# Substitutions in a nanobody against an HPt domain-containing protein

The target is an HPt domain-containing protein from Bacteriovoracales.

Target sequence: MEKSLNSHIQKLLPKFKESKKTEINYLLPKIATMQENELRQVLHKMAGSFSCYNFLKIGASLKAFEVDQDLDSKRHLVKKTLEEVLTEL

Starting nanobody, numbered sequentially: EVQLVESGGGLVQPGGSLTLSCAASGFTFSSYNMAWYRQAPGKKRELVAYITKDGLAAYMKSVKGRFTISRDNAKNSVYLQMNSLRAEDTAVYYCAASKIMAGNDYWGQGTLVTVSS

Co-folded model of the target and the binder:
């Protein structure tokens, strides 16, 4: 049986999902042209928030991009990943 | 009938290596994200590594640099190469598949990895 903490997170989950959908939709058209350090900062914050809400694979995925030394060449993969996250939320 | 069958577990000394394999059937493998989880006795099951259908790999912090996840869509298989093994890596390792990144649709039965001198 799930703990009360999981029940509390479930209650907040719809608002979290809507907030993240809005954030991702705002980000998507900017990914290709954002400054690389700005993109890393956004990925860092987003990875943390997804991990807090127990979306561990999403969080790990975004963290992997944030720390990738070749992030600039993988912006199309960042965009594709965030588009897939939108369909899953 | 969906099946995920793990293999490659066993007993190994600290510093050793193992390769885990997971053979999948009963679904369109190339459309699924694949993951390895592990569960040590008395602990929660935890994500170790995953690989998306598009080849993006991610790792938990404690295994990054030591473990490598890969997939072969032609063989319907996902792999976990485990190097520099430590006692804390001792666990039952599970293969999981999901079409939705946020959840897991299918699970294997697990393969035991024991790291002990």
């Amino acid at each position: 049986m799930e703990k009360s903490l999981n029940s509390h997170i479930q209650k907040l989950l719809p608002k979290f999902k809507e907030s993240k959908k809005t954030e991702i939709n705002y980000l998507l058209p900017k990914i290709a042209t954002m400054q690389e350090n700005e993109l890393r900062q956004v990925l860092h914050k987003m990875a943390g928030s997804f991990s807090c809400y127990n979306f561990l694979k999403i969080g790990a995925s975004l963290k992997a991009f944030e720390v990738d030394q070749d992030l600039d060449s993988k912006r199309h993969l960042v965009k594709k990943t965030l588009e897939e996250v939108l369909t899953e939320l | 009938e969906v099946q995920l069958v793990e293999s490659g577990g066993g007993l190994v000394q600290p510093g050793g290596s193992l390769t885990l394999s997971c053979a999948a059937s009963g679904f369109t493998f190339s459309s699924y994200n694949m993951a390895w989880y592990r569960q040590a006795p008395g602990k929660k099951r935890e994500l170790v590594a995953y690989i998306t259908k598009d080849g993006l790999a991610a790792y938990m912090k404690s295994v990054k640099g030591r473990f490598t996840i890969s997939r072969d869509n032609a063989k319907n298989s996902v792999y976990l190469q485990m190097n520099s093994l430590r006692a804390e890596d001792t666990a039952v390792y599970y293969c999981a598949a999901s079409k939705i990144m946020a959840g897991n649709d299918y699970w294997g039965q697990g393969t035991l990895v024991t790291v002990s001198s």

All structures and binding effects here are computed, not measured.

## Asn104 to Ser

Does changing the binder's CDR3 residue Asn104 to Ser improve or worsen binding?

Prediction: It improves binding, and this variant becomes the current lead. Asn104 hydrogen-bonds to target Lys57, which serine only grazes. Elsewhere, binder Lys44 gains a salt bridge with target Glu2, and binder Tyr50 loses its hydrogen bond to target Ser61. These contacts do not clearly explain the gain.

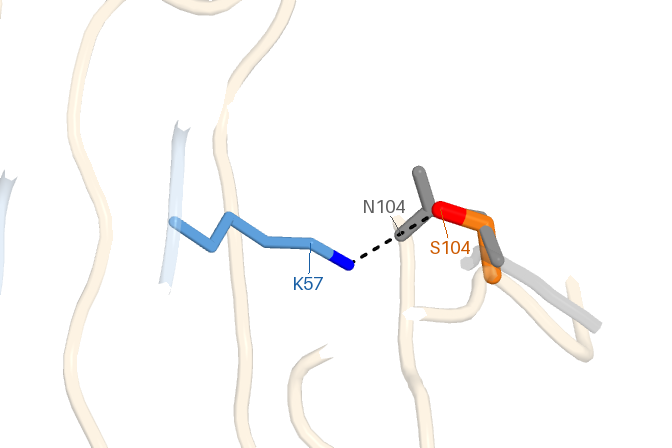
Asn104 to Ser beside target Lys57, with the old side chain gray, the new one orange and the target blue. Only one of the repeated predictions is pictured each time, with dashes for its possible hydrogen bonds; some don't hold up in repeat predictions, and the text doesn't count them.

## Ile100 to Lys

Does Ile100 to Lys, in CDR3, do anything to binding?

Prediction: Yes, it strengthens binding greatly and is carried forward. Both side chains rest against target Glu88, but lysine brings a positive charge that probably suits this acidic patch, although no salt bridge appears there. Binder Met60 and Met101 also gain contacts with target Leu56 and Glu84, respectively, while the bridge to target Glu2 disappears.

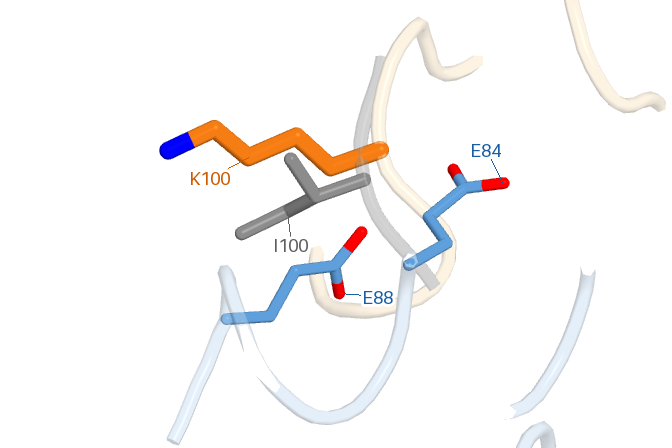
Ile100 to Lys near target Glu84 and Glu88.

## Gly103 to Asp

Does the CDR3 substitution Gly103 to Asp enhance binding?

Prediction: No, it reduces binding, so glycine stays. The backbone hydrogen bond to target Lys57 survives, but binder Met60 loses touch with target Leu56. The loop may favor a shape that glycine adopts more easily.

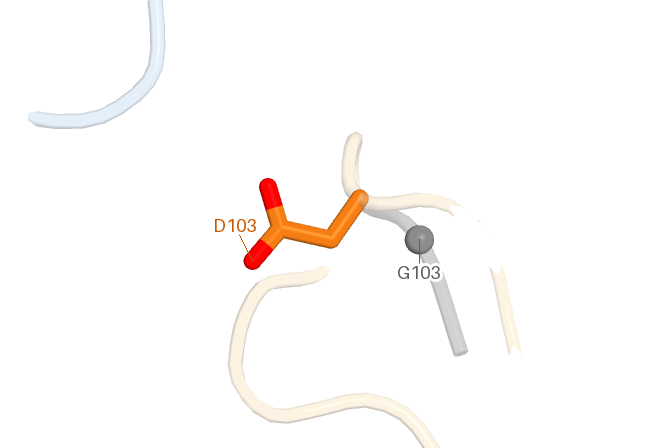
Gly103 to Asp, with no target residue near enough to draw.

## Tyr50 to Gln

Does Tyr50 to Gln, in CDR2, make a weaker or stronger partner for the target?

Prediction: Weaker, it appears, and tyrosine stays. Glutamine keeps the packing against target Lys57 and adds hydrogen bonds to that residue's backbone and to target Ser61. However, binder Leu47 and Met60 both lose contact with target Leu56. Extra hydrogen bonds apparently cannot replace the aromatic ring.

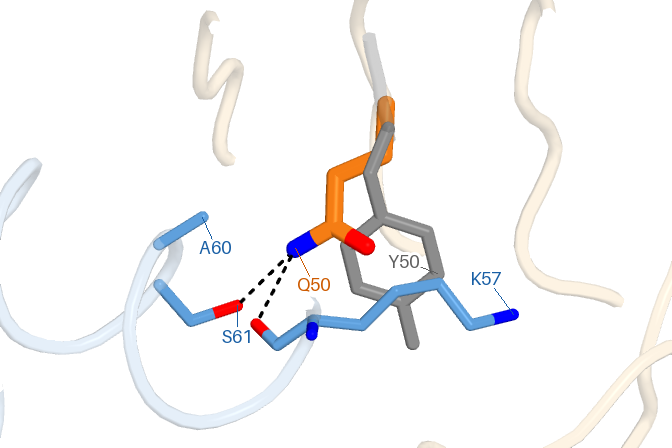
Tyr50 to Gln with target Lys57, Ala60 and Ser61.

## Lys100 to Gly

Will Lys100 to Gly let the binder engage the target more strongly?

Prediction: No, far less strongly, so lysine is retained. Lysine lies against target Glu88, whereas glycine hardly reaches target Glu88 or Lys57. Losing both the packing and the positive charge probably accounts for the drop.

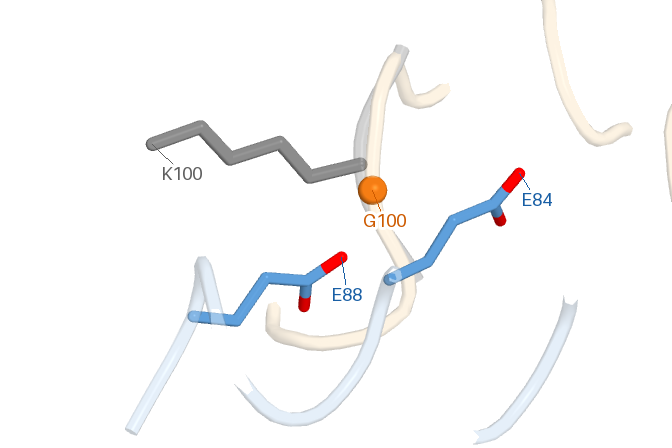
Lys100 to Gly near target Glu84 and Glu88.

## Tyr50 to Arg

Which word fits binding after the binder substitution Tyr50 to Arg: stronger or weaker?

Prediction: Weaker, by a wide margin, and the current lead stands. The variant cannot be placed reliably on the target, so its contacts are unknown. Tyrosine sits against target Lys57, which could repel an arginine.

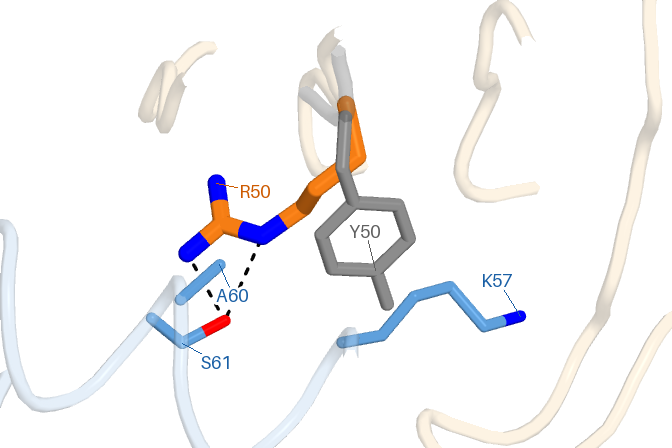
Tyr50 to Arg with target Lys57, Ala60 and Ser61.

## Ala102 to Ile

Does Ala102 to Ile, in CDR3, improve or worsen binding?

Prediction: It improves binding and joins the current lead. Isoleucine keeps alanine's backbone hydrogen bond to target Glu88 and adds packing against target Phe55, Ile58 and Glu88. The larger nonpolar side chain seems to cover a hydrophobic patch that alanine leaves underused.

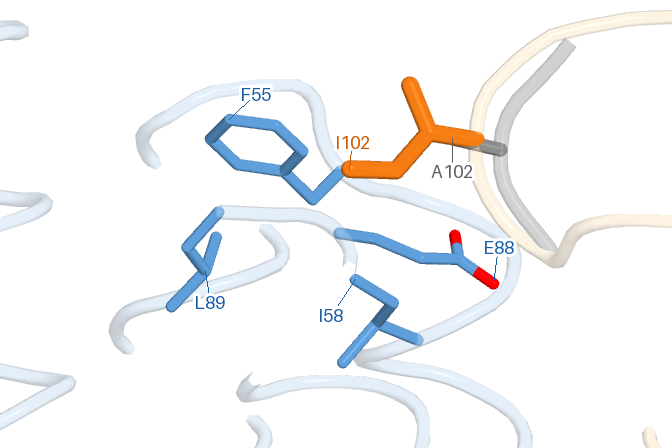
Ala102 to Ile among target Phe55, Ile58, Glu88 and Leu89.

## Ser104 to Leu

Does changing binder Ser104 to Leu affect binding at all?

Prediction: Not really; the step is neutral, and serine stays. Both residues merely brush target Lys57, so the added hydrophobic bulk seems to have little to pack against.

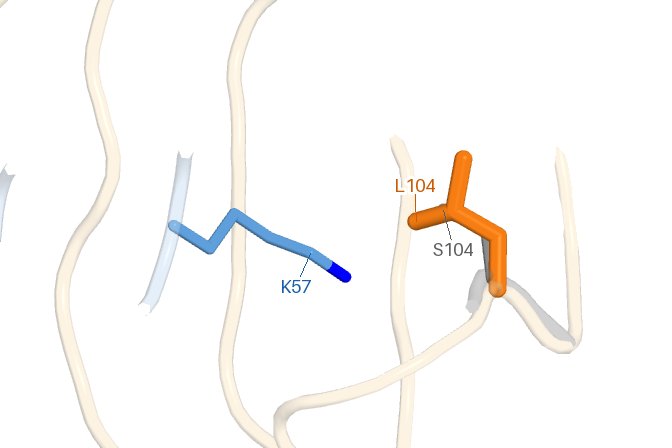
Ser104 to Leu beside target Lys57.

## Ala58 to Tyr

Does the CDR2 substitution Ala58 to Tyr enhance binding?

Prediction: No, it reduces binding sharply and is dropped. Alanine touches target Ala60, and tyrosine also reaches target Ser61 and Ala64. Yet binder Lys53 loses its salt bridge with target Glu84, and binder Asp54 its contact with target Leu77. The bulky ring may push CDR2 out of position.

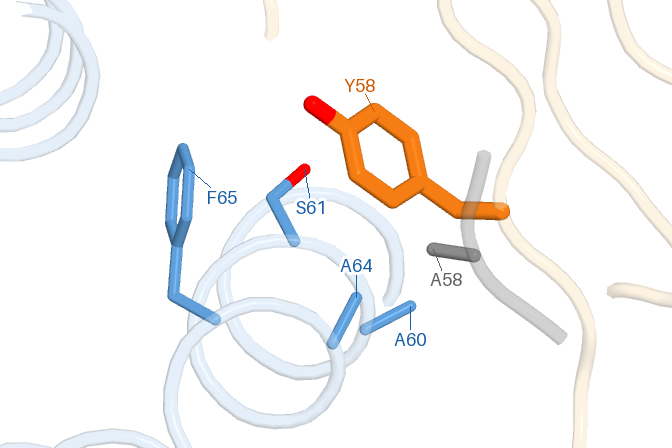
Ala58 to Tyr with target Ala60, Ser61, Ala64 and Phe65.

## Ser104 to Lys

Does Ser104 to Lys make the nanobody a weaker or stronger partner?

Prediction: Apparently neither, so the current lead is unchanged. Serine grazes target Lys57, and lysine finds no lasting contact. Binder Tyr50 gains contacts with target Ala60 and Ser61, while binder Lys53 and Asp54 lose their salt bridges, shifts that may offset each other.

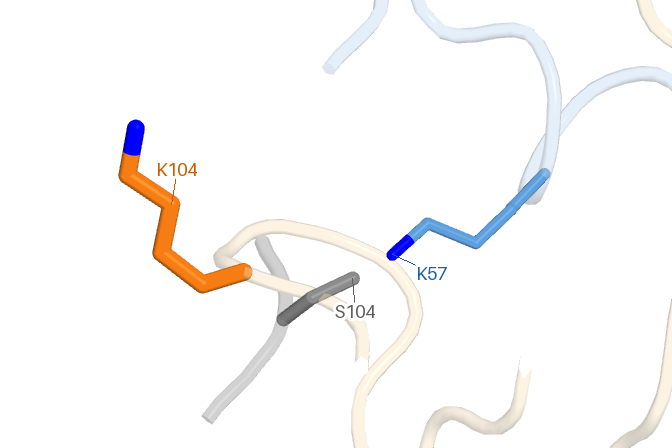
Ser104 to Lys beside target Lys57.

## Tyr50 to Asp

Will Tyr50 to Asp let the binder hold the target more strongly?

Prediction: No, much less strongly, and tyrosine remains. No dependable bound arrangement emerges. Although a negative charge might seem to suit target Lys57, short aspartate probably cannot reproduce the ring's packing against it.

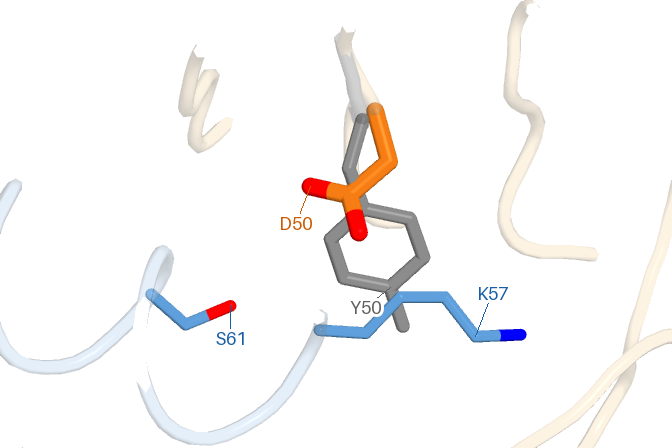
Tyr50 to Asp, laid onto the earlier design's pose, with target Lys57 and Ser61.

## Gly103 to Tyr

Is binding stronger or weaker after changing binder Gly103 to Tyr?

Prediction: Weaker, so glycine is kept. The backbone hydrogen bond to target Lys57 gives way to a glancing contact. With aspartate also unfavorable, the loop probably prefers to have no side chain here.

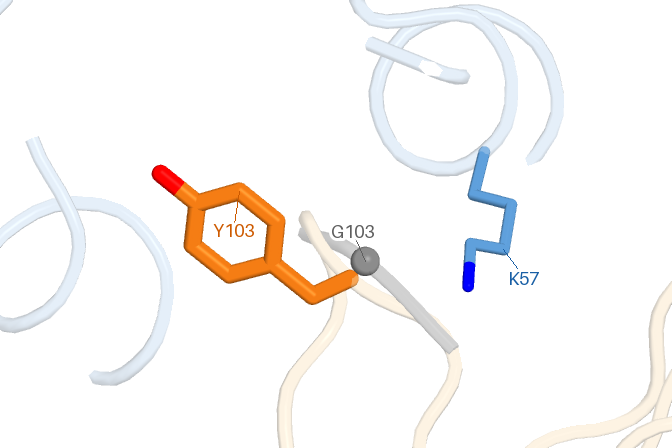
Gly103 to Tyr beside target Lys57.

## Met101 to Val

Does Met101 to Val, in CDR3, improve or worsen binding?

Prediction: It worsens binding and is set aside. Methionine lies against target Ile58 and Thr81, and its backbone hydrogen-bonds to target Lys57 and Glu88. Valine touches Ile58 and Glu88 but loses the Thr81 contact and the Lys57 bond. Its short, branched side chain likely lacks the reach and may constrain the backbone.

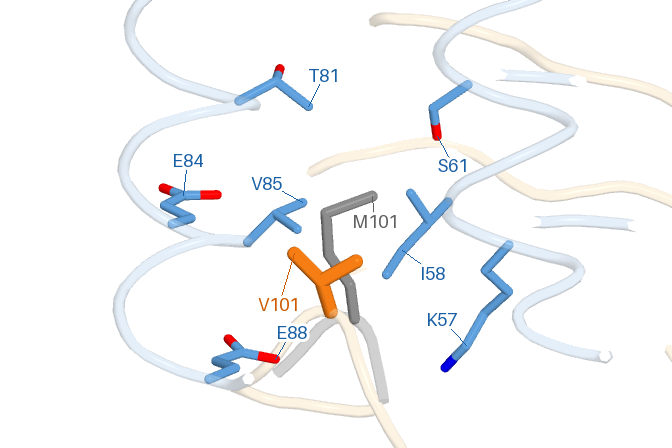
Met101 to Val among target residues including Lys57, Ile58, Thr81 and Glu88.

## Ala58 to Glu

Does changing binder Ala58 to Glu do anything to binding?

Prediction: Yes, it weakens binding greatly, so alanine stays. The modelled complex is too uncertain to assign contacts. Together with the tyrosine result, this suggests that the site facing target Ala60 suits a small residue.

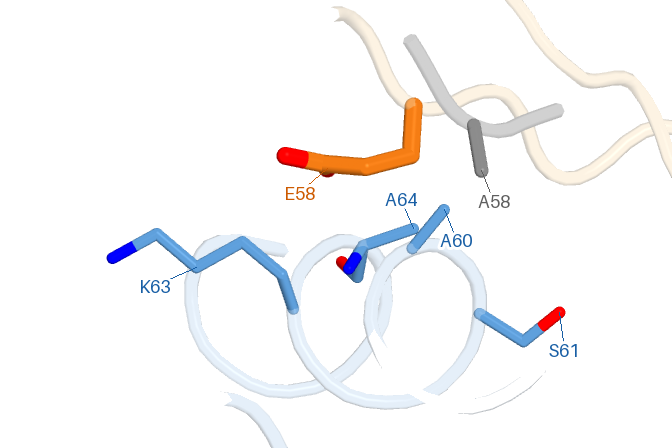
Ala58 to Glu with target Ala60, Ser61, Lys63 and Ala64.

## Tyr50 to Phe

Does Tyr50 to Phe enhance the nanobody's binding?

Prediction: No, binding is essentially unaltered, and the current lead keeps tyrosine. Both rings rest against target Lys57, which suggests that the aromatic surface matters and the hydroxyl is dispensable.

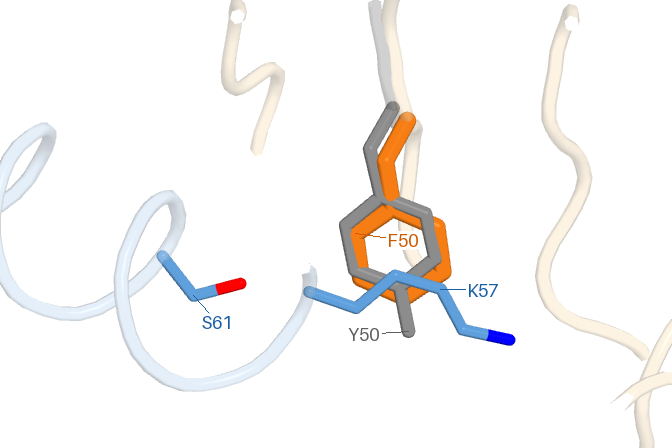
Tyr50 to Phe with target Lys57 and Ser61.

## Asp54 to Gly

Does Asp54 to Gly, in CDR2, give a weaker or stronger partner?

Prediction: Weaker, it appears, so aspartate stays. Aspartate touches target Leu77 and forms a salt bridge with target Lys80, while glycine makes no stable contact. The bridge from binder Lys53 to target Glu84 also disappears. These losses seem to outweigh relief from any repulsion between the aspartate and Glu84.

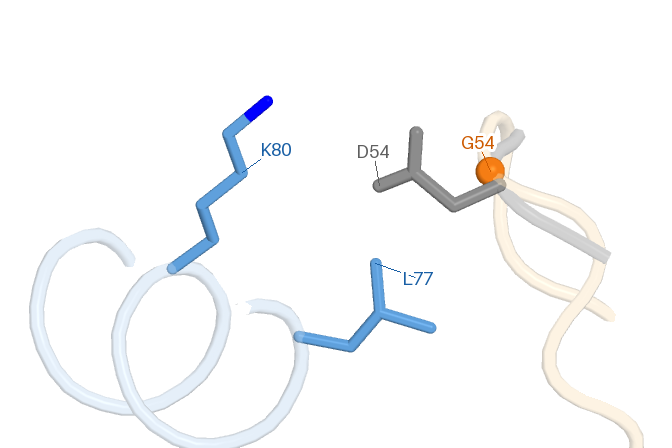
Asp54 to Gly near target Leu77 and Lys80.

## The final design and what the target favors

The best design carries Asn104 to Ser, Ile100 to Lys and Ala102 to Ile. It is predicted to bind far better than the starting nanobody, with a confidently modelled interface.

Final sequence: EVQLVESGGGLVQPGGSLTLSCAASGFTFSSYNMAWYRQAPGKKRELVAYITKDGLAAYMKSVKGRFTISRDNAKNSVYLQMNSLRAEDTAVYYCAASKKMIGSDYWGQGTLVTVSS

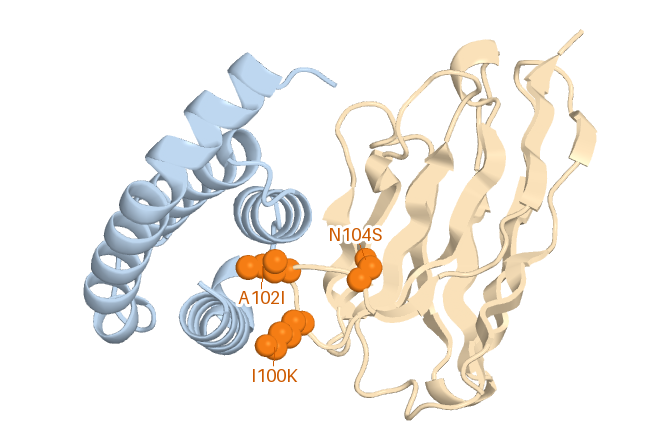
The final complex, with the target pale blue, the binder pale orange and the substituted side chains as orange spheres.

In the binder's CDR3, the predictions favor lysine at 100 beside target Glu88, a long methionine at 101 reaching target Ile58 and Thr81, and hydrophobic isoleucine at 102 against target Phe55 and Ile58. Glycine is preferred at 103, in a loop whose backbone hydrogen-bonds to target Lys57 and Glu88. Position 104 accepts serine, leucine or lysine about equally.

In CDR2, they favor an aromatic ring at 50 against target Lys57, small alanine at 58 facing target Ala60, and aspartate at 54 paired with target Lys80. They disfavor charge or glutamine at binder position 50, larger residues at 58 or 103, and shortening the side chains at 54, 100 or 101.